# Side-chain changes in a minibinder against the methyltransferase RsmD

The surface covered by the binder combined a largely nonpolar patch, formed by two helices and a glycine-containing loop, with charged residues around its edges. It belonged to the 16S rRNA (guanine(966)-N(2))-methyltransferase RsmD from Actinomycetota, and the sequence used may represent a single domain. All structures and effects on binding described here were computed, and none was tested experimentally.

Target sequence: MFGALGDLTGTRVADLYAGSGAIGLEAASRGAVHVLLVESDAKAGRVIRDNIALLRAGDVARLAPSKVESVLLGGPVGGEPYDIVVADPPYPTAETEITAMLRGLVEHGWLAPDATVIVERSSRTPEPVWVKGITGERSRQYGETTLWYGRAS

Starting minibinder, 83 residues: MARFSERTVRSFYQLAALIAERALEQGERGPVPVPVPSPDDDDDDVDFEYLTFENLDEEGFERLVAEIERREREFRRRWRRRR

The two are predicted to dock like this:
Amino acid sequence: MFGALGDLTGTRVADLYAGSGAIGLEAASRGAVHVLLVESDAKAGRVIRDNIALLRAGDVARLAPSKVESVLLGGPVGGEPYDIVVADPPYPTAETEITAMLRGLVEHGWLAPDATVIVERSSRTPEPVWVKGITGERSRQYGETTLWYGRAS
Amino acid sequence: MARFSERTVRSFYQLAALIAERALEQGERGPVPVPVPSPDDDDDDVDFEYLTFENLDEEGFERLVAEIERREREFRRRWRRRR
């Protein structure tokens, strides 16, 4: 996920559909100073908390045990925007839900200037419909998975 | 509806192996309960089991990683059959 982005020293990262937390915890290992892991499944959330503790990442990584929509509505943690936002939603997620998530990021102040937004989708799905405030820049295809890169204005 | 993709479930196993590796590198001495997905073929939910090992040395690490990898292989076989 983060190979092309390099060293993440000093960045704030949000992993909106965290699952295991692997993406966000990788960002922590690359020097991110704050990582938000959003996961609404209670069993997975407990595992994320345990993994954070076992990796000694508690000073950097934080679980939000809530749905993405609810987390975005509440605004960024500490009122500070994010430099990198990653979304790897379940494949059945409707395109309109993806666009609503992107709009929530803009409307509720989640994106720092020039923030990178990465949306992972099945390669069989179309490019996300970007919103005012985020410009689609490029994509990278890795087999049946495509990473879509957007840039905040 | 499916809660997690195969990729996501596999990432739980991959994190478990990473945690075991980090515990060995850090010289952990006490029991280290490592969460792994539970191999359950009756439900779309993913459950978790904690694999705990003591006396974390190279042999203990190798046994734990081998068990994690075995469970991942079993999960992948079950996933293919359910498709």
């Amino acid at each position: 996920m983060f190979g092309a982005l390099g060293d993440l020293t000093g960045t704030r990262v949000a992993d909106l559909y965290a699952g295991s937390g692997a993406i966000g915890l990788e960002a922590a290992s690359r020097g991110a100073v704050h990582v938000l892991l959003v996961e609404s499944d209670a069993k997975a959330g407990r595992v994320i908390r345990d993994n954070i503790a076992l990796l000694r990442a508690g000073d950097v990584a934080r679980l939000a045990p809530s749905k993405v929509e609810s987390v975005l509505l509440g605004g960024p943690v500490g009122g500070e925007p994010y430099d990198i936002v990653v979304a790897d939603p379940p494949y059945p997620t409707a395109e309109t839900e993806i666009t609503a998530m992107l709009r929530g990021l803009v409307e509720h102040g989640w994106l720092a200037p020039d923030a990178t937004v990465i949306v992972e989708r099945s390669s069989r799905t179309p490019e996300p419909v970007w919103v005012k405030g985020i410009t689609g820049e490029r994509s990278r295809q890795y087999g049946e998975t495509t990473l879509w890169y957007g840039r905040a204005s | 509806m499916a809660r997690f993709s195969e990729r996501t479930v596999r990432s739980f196993y991959q994190l478990a192996a990473l945690i075991a590796e980090r515990a060995l590198e850090q010289g952990e001495r006490g029991p280290v309960p490592v969460p792994v997905p539970s191999p359950d073929d009756d439900d779309d939910d993913v459950d978790f089991e904690y694999l705990t090992f003591e006396n974390l040395d190279e042999e203990g690490f190798e046994r734990l990683v081998a068990e994690i990898e075995r469970r991942e292989r079993e999960f992948r076989r079950r996933w293919r059959r359910r498709r």

The binder's first helix ran from the target's acidic D88 and E120, past G19 and S20, to L54 and L55. Two binder strands lay alongside it, against the target helix bearing K43, V47 and D50. Each variant was made from the best design so far, called the baseline, and compared with it.

## 1. F12->M/L18->I

Changing F12 to methionine and L18 to isoleucine produced a large predicted loss. Both positions lay in the binder's first helix, where F12 had covered the target's G19, S20, A44 and V47, while L18 only grazed L55. The variant could not be placed reliably on the target. Losing a broad, rigid ring over these small residues was a plausible cause, but the two changes were not tested separately.

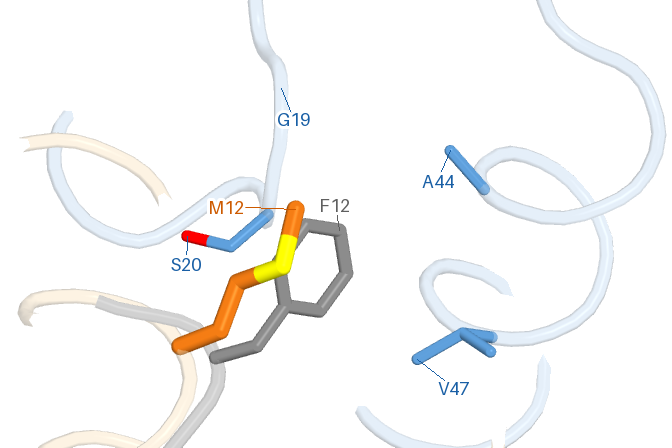
F12->M near the target's G19, S20, A44 and V47, with the variant laid onto the earlier design's pose (old side chain gray, new one orange, target residues blue). Only one of the repeated predictions is pictured each time, with dashes for its possible hydrogen bonds; the description keeps to bonds found in a majority of the models.

## 2. Q26->L

With Q26->L, predicted binding was much weaker. Q26, late in the binder's first helix, had rested against the target's R56 and hydrogen-bonded to it. The leucine variant had no dependable binding pose. Leucine is similar in size to glutamine but its side chain cannot form hydrogen bonds, which suggested that this edge of the site needed a polar partner.

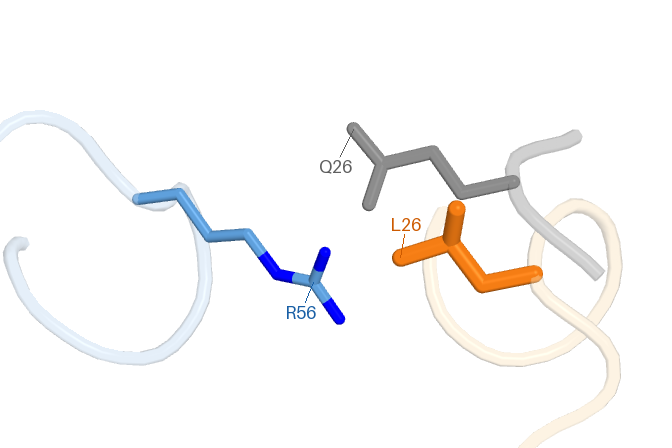
Q26->L beside the target's R56.

## 3. L15->A

The L15->A variant underperformed by a wide margin in silico. From the middle of the binder's first helix, L15 had reached the target's S20, A22 and L25, whereas alanine reached only A22. The binder's S11 added backbone-mediated hydrogen bonds with the target's S20, and its L18 met the target's L25. However, binder residues F4, F48 and Y50 lost their packing against E39, K43 and D50, respectively. A methyl group was probably too small to fill the space that leucine had occupied.

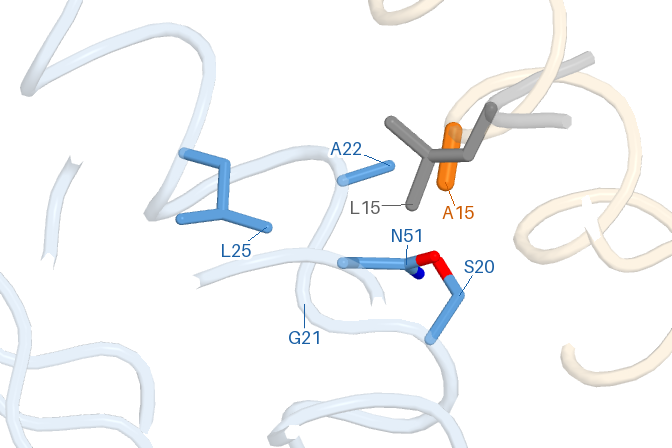
L15->A among the target's S20, G21, A22, L25 and N51.

## 4. S11->Y

The modelled interface deteriorated with S11->Y. In the binder's first helix, the S11 hydroxyl had hydrogen-bonded to the target's S20. Tyrosine gave up that bond and lay against the target's A22 and I23 instead. The binder's R7 also lost its hydrogen bond to the target's Y91, although binder D45 gained a salt bridge with K43. The added ring contact apparently did not make up for a short, closely fitted polar interaction.

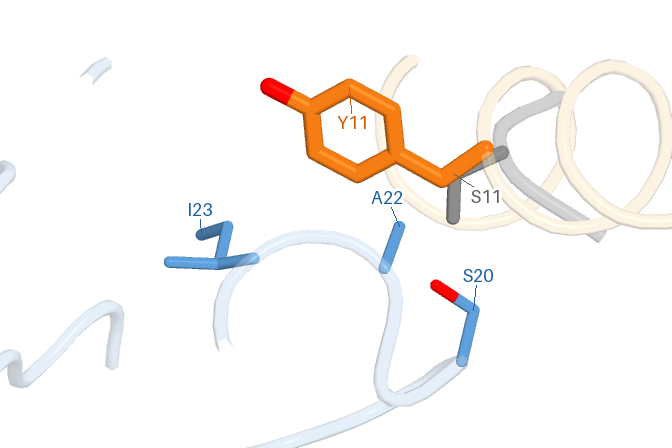
S11->Y with the target's S20, A22 and I23.

## 5. I19->V

I19->V gave a predicted gain. Valine, one carbon smaller than isoleucine, kept the same contacts from the binder's first helix to the target's N51, L54 and L55. Elsewhere, binder D45 formed a salt bridge with the target's K43, and binder L15 lost touch with A22. The shorter branched side chain may have let the helix settle more comfortably against the target's leucines, although the contacts did not establish this. V19 was carried forward in the new baseline.

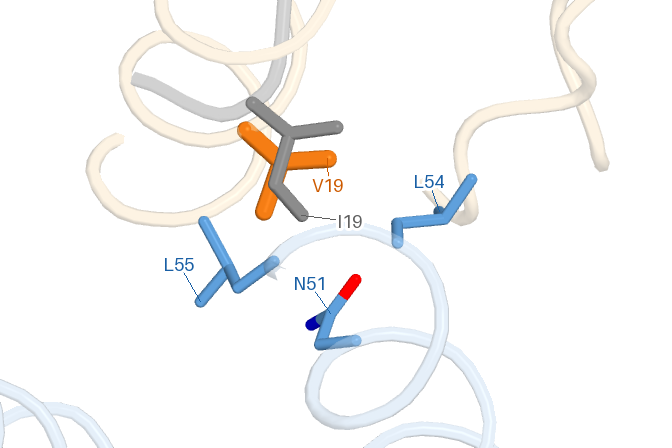
I19->V facing the target's N51, L54 and L55.

## 6. P35->M

The P35->M variant was expected to be a much weaker binder. P35, in the binder's first strand, had sat against the target's V47, and with methionine the complex could not be modelled with confidence. Proline offers a compact nonpolar surface and restrains the backbone, and a long, flexible side chain may have disturbed either feature.

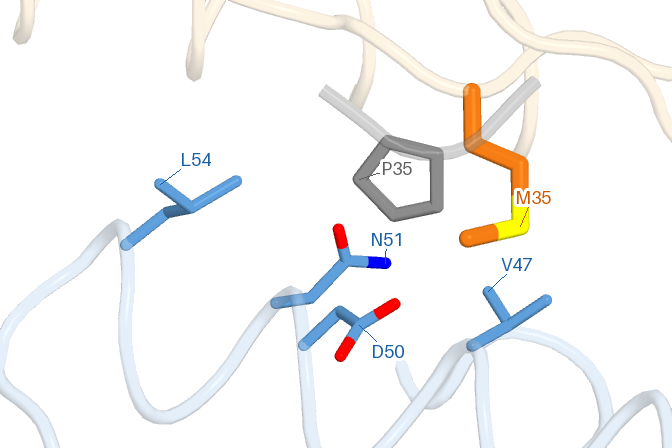
P35->M near the target's V47, D50, N51 and L54.

## 7. P35->Y

Tyrosine at the same strand position, P35->Y, led to a large predicted loss. The original proline had contacted the target's V47, but no trustworthy pose emerged for the variant. Since a flexible chain and an aromatic ring fared alike, nonpolar surface alone seemed insufficient. Both replacements added bulk and removed the backbone restraint, so those explanations could not be separated.

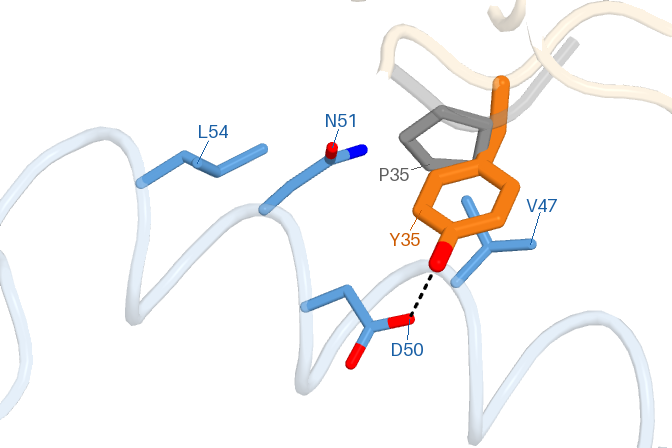
P35->Y near the target's V47, D50, N51 and L54.

## 8. F4->H/L15->E

Predicted binding was far weaker after F4->H/L15->E. F4, in the loop before the binder's first helix, had lain across the target's E39, D41 and A44, while L15 in this baseline touched S20, L25 and N51. The variant's position on the target was left uncertain. Glutamate would have been costly to bury beside a leucine, and histidine offered a smaller, more polar ring than phenylalanine, but neither change could be singled out.

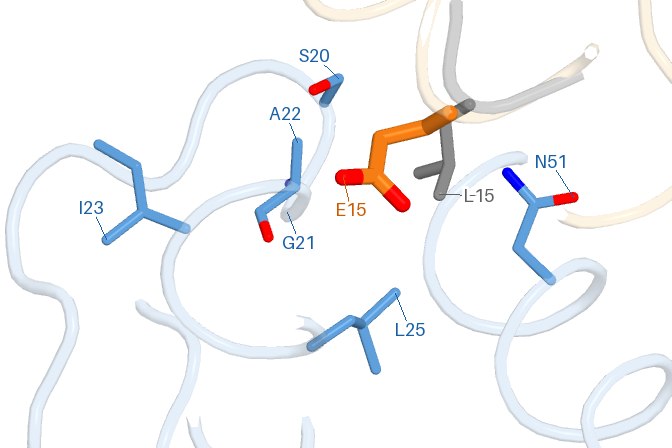
L15->E near the target's S20, G21, A22, I23, L25 and N51, with the variant laid onto the earlier design's pose.

## 9. L15->F

L15->F caused the modelled interface to deteriorate sharply. Phenylalanine retained leucine's contacts with the target's S20, L25 and N51 and extended to G21, A22 and L55. The binder's R7 also moved against the target's E120, but binder S11 lost its hydrogen bond to S20. Touching more of the target was therefore no advantage here. Taken with the alanine result, this suggested a space suited to leucine, in which a larger ring disturbed the neighboring polar contact.

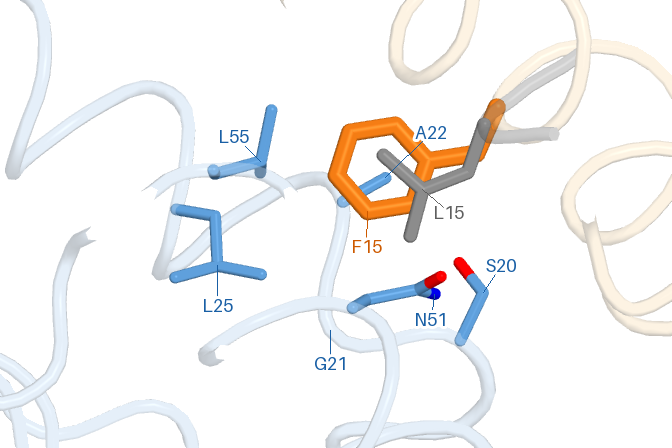
L15->F among the target's S20, G21, A22, L25, N51 and L55.

## 10. S11->D/L15->H

The pair S11->D/L15->H greatly underperformed the baseline in silico. These residues, one turn apart in the binder's first helix, had supplied a hydrogen bond to the target's S20 and packing against S20, L25 and N51, respectively. No reliable arrangement of the complex was obtained. A charge at position 11 and a polar ring at position 15 could each have been hard to bury, and the loss could not be divided between them.

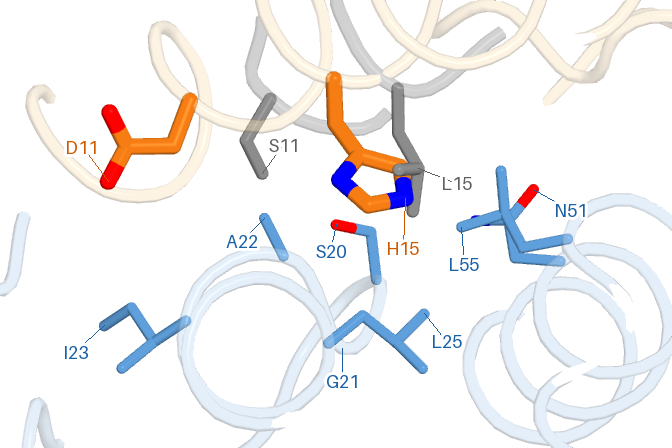
S11->D/L15->H near the target's S20, G21, A22, I23, L25, N51 and L55.

## 11. A2->P/P33->S

With A2->P/P33->S, the design was expected to be a stronger binder. Position 2, in the binder's opening loop, made no persistent target contact as either alanine or proline. Position 33, in its first strand, only brushed the target's L54 before and after. The contacts thus did not explain the gain, although adding one proline and removing another could have altered the binder's backbone preferences. Both changes entered the baseline, with their individual contributions unknown.

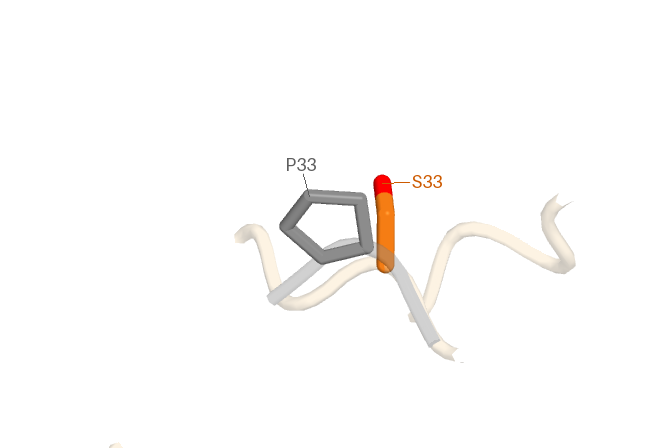
P33->S, with no target residue close enough to be drawn.

## 12. Q26->R

The modelled interface improved with Q26->R. Glutamine had hydrogen-bonded to the target's R56, whereas arginine bonded to the backbone of L54 while still lying against R56. The binder's P35 gained contact with the target's N51, and its F48 lost contact with A44. Although the change brought two positive charges close together, arginine's reach to the backbone apparently outweighed the repulsion. This agreed with the leucine result in pointing to a need for hydrogen bonding at this position. R26 was retained in the baseline.

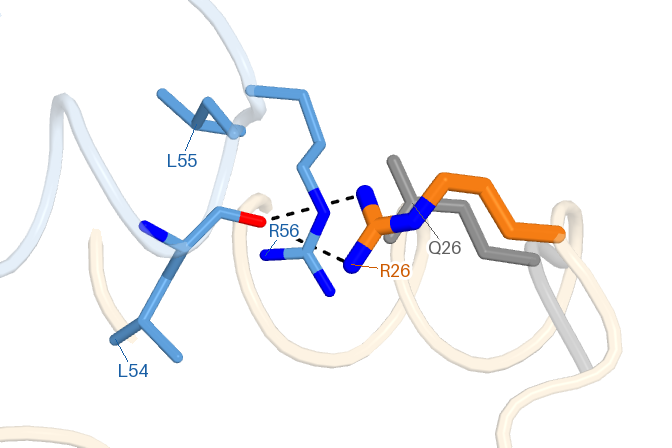
Q26->R beside the target's L54, L55 and R56.

## 13. R7->V/D45->E

R7->V/D45->E left predicted binding essentially unchanged. Near the start of the binder's first helix, R7 had formed salt bridges with the target's D88 and E120 and a hydrogen bond with Y91, and valine made no lasting contact in its place. In a binder loop, E45 preserved the salt bridge that D45 had made with the target's K43 but no longer sat close to the like-charged D41. Binder F48 also regained contact with A44.

The R7 interactions may have been worth less than they appeared, or relief of repulsion at position 45 may have offset their loss. Neither change was carried forward.

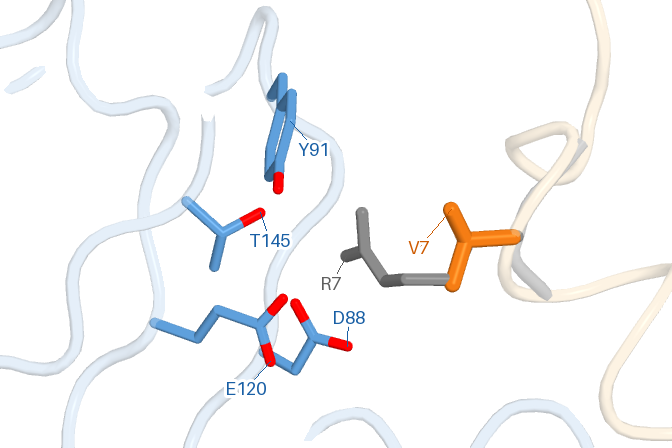
R7->V with the target's D88, Y91, E120 and T145.

## 14. R26->K

A predicted loss followed R26->K. Lysine kept the positive charge and still lay against the target's R56, but lacked arginine's hydrogen bond to the L54 backbone. The binder's P35 lost contact with the target's N51, while its R3 gained contact with D41. Charge alone therefore did not seem to account for arginine's benefit. Across the residues tried here, the favorable feature appeared to be a hydrogen bond that actually reached the target.

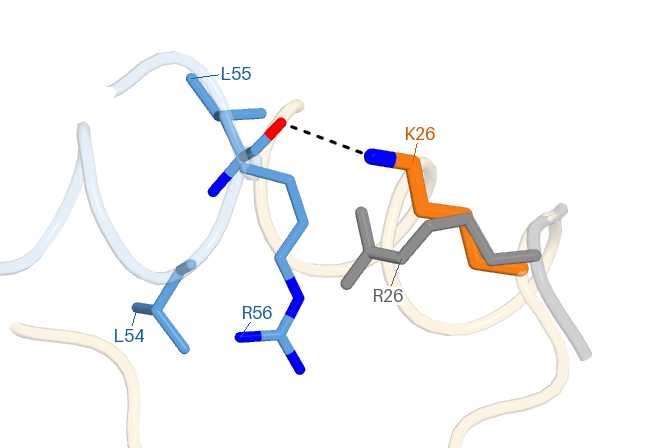
R26->K beside the target's L54, L55 and R56.

## 15. F48->Q

For F48->Q, predicted binding was much weaker. F48 projected from the binder's second strand onto the target's K43 and V47, and the glutamine variant did not settle into a credible pose. Valine and the hydrocarbon portion of lysine form a nonpolar surface, which a polar amide was probably ill suited to cover.

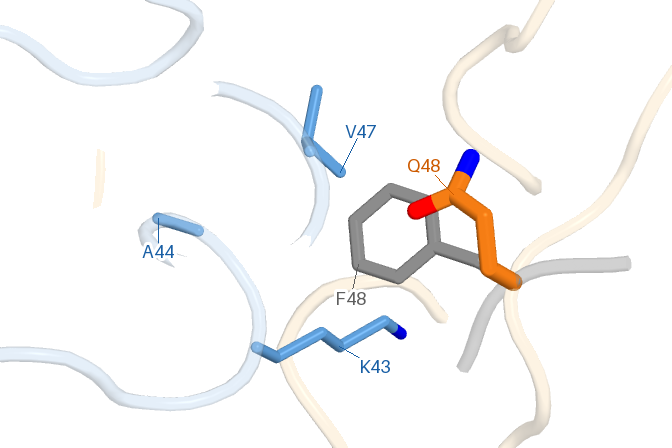
F48->Q near the target's K43, A44 and V47.

## 16. F48->L

The F48->L variant was expected to be a far weaker binder than the baseline. Leucine preserved the nonpolar character of the side chain that had covered the target's K43 and V47, yet its binding mode could not be defined with confidence. Together with the glutamine result, this suggested that the ring's size and flat shape mattered, whether for covering the target or for supporting the binder's own fold.

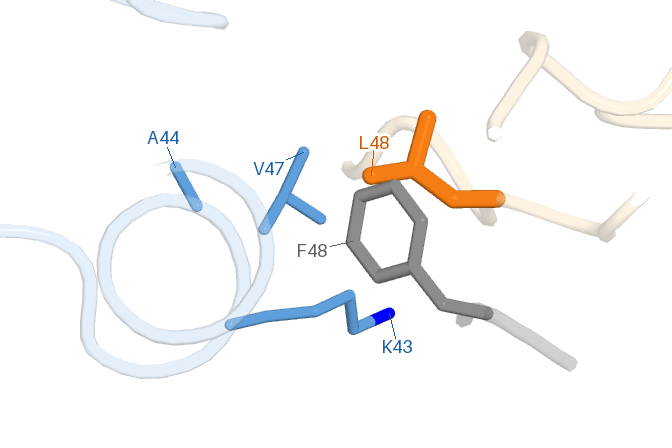
F48->L near the target's K43, A44 and V47.

## 17. V34->P/Y50->E

The modelled interface deteriorated greatly with V34->P/Y50->E. In the binder's second strand, Y50 had rested on the target's D50 and hydrogen-bonded to it, whereas glutamate placed a negative charge beside that aspartate. Position 34, in the first strand, remained only marginally in contact with the target's L54. Binder P35 gained contact with D50, but binder F4, T8 and V19 lost the target's E39, G19 and N51, respectively. Charge repulsion and distortion of the strand by proline were both plausible causes, and neither was isolated.

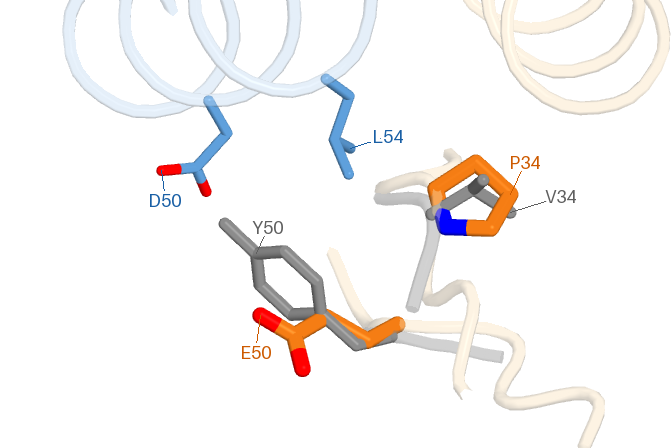
V34->P/Y50->E with the target's D50 and L54.

## 18. D45->P

The D45->P variant underperformed in silico. The binder's loop aspartate had formed a salt bridge with the target's K43 while lying near the like-charged D41, and proline kept no consistent target contact. Removing the repulsion apparently did not compensate for losing the bridge, which the earlier glutamate had preserved. Proline may also have constrained the loop unfavorably.

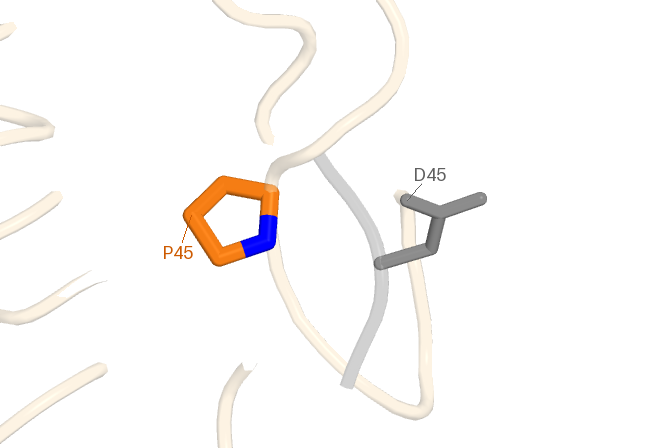
D45->P, with the old binder laid onto the new pose and no target residue close enough to be drawn.

## The final design and the target's preferences

The best design carried A2->P/I19->V/Q26->R/P33->S. Its predicted binding was much stronger than that of the starting design, and its interface was modelled with confidence.

Final sequence: MPRFSERTVRSFYQLAALVAERALERGERGPVSVPVPSPDDDDDDVDFEYLTFENLDEEGFERLVAEIERREREFRRRWRRRR

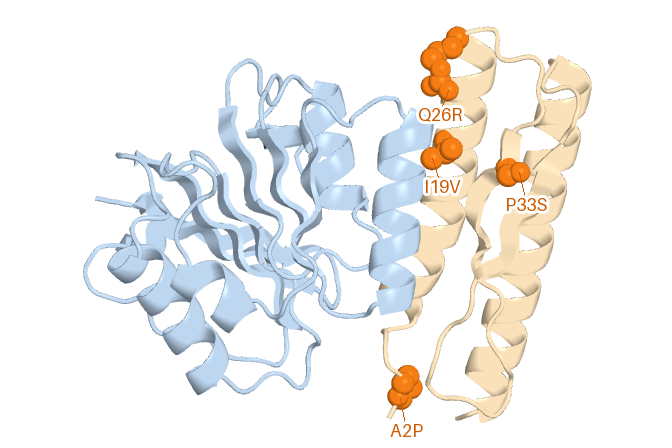
The whole final complex, with the target in pale blue, the binder in pale orange and the side chains that differ from the start as orange spheres.

At the center of the site, the predictions favored closely fitted side chains on the binder's first helix: a small hydroxyl at 11 for the target's S20, leucine at 15 against L25, and valine at 19 against L54 and L55. On the strands, they favored compact proline at 35 and an aromatic ring at 48, both over the target's V47. Binder F4, F12 and Y50 also carried interface contacts, but were changed only in pairs, so the case for their rings was less direct.

At the edges, the predictions favored arginine at binder position 26, reaching the target's L54 backbone, and an acidic residue at 45, facing K43. The salt bridges from binder R7 could be lost without a net predicted cost, at least alongside D45->E. The changes to avoid, on this computed evidence, were added bulk at 11, 15 or 35, truncation at 15, loss of the ring at 48 and loss of the hydrogen bond at 26. More tentatively, the predictions argued against polar residues at 15 and against a negative charge facing the target's D50.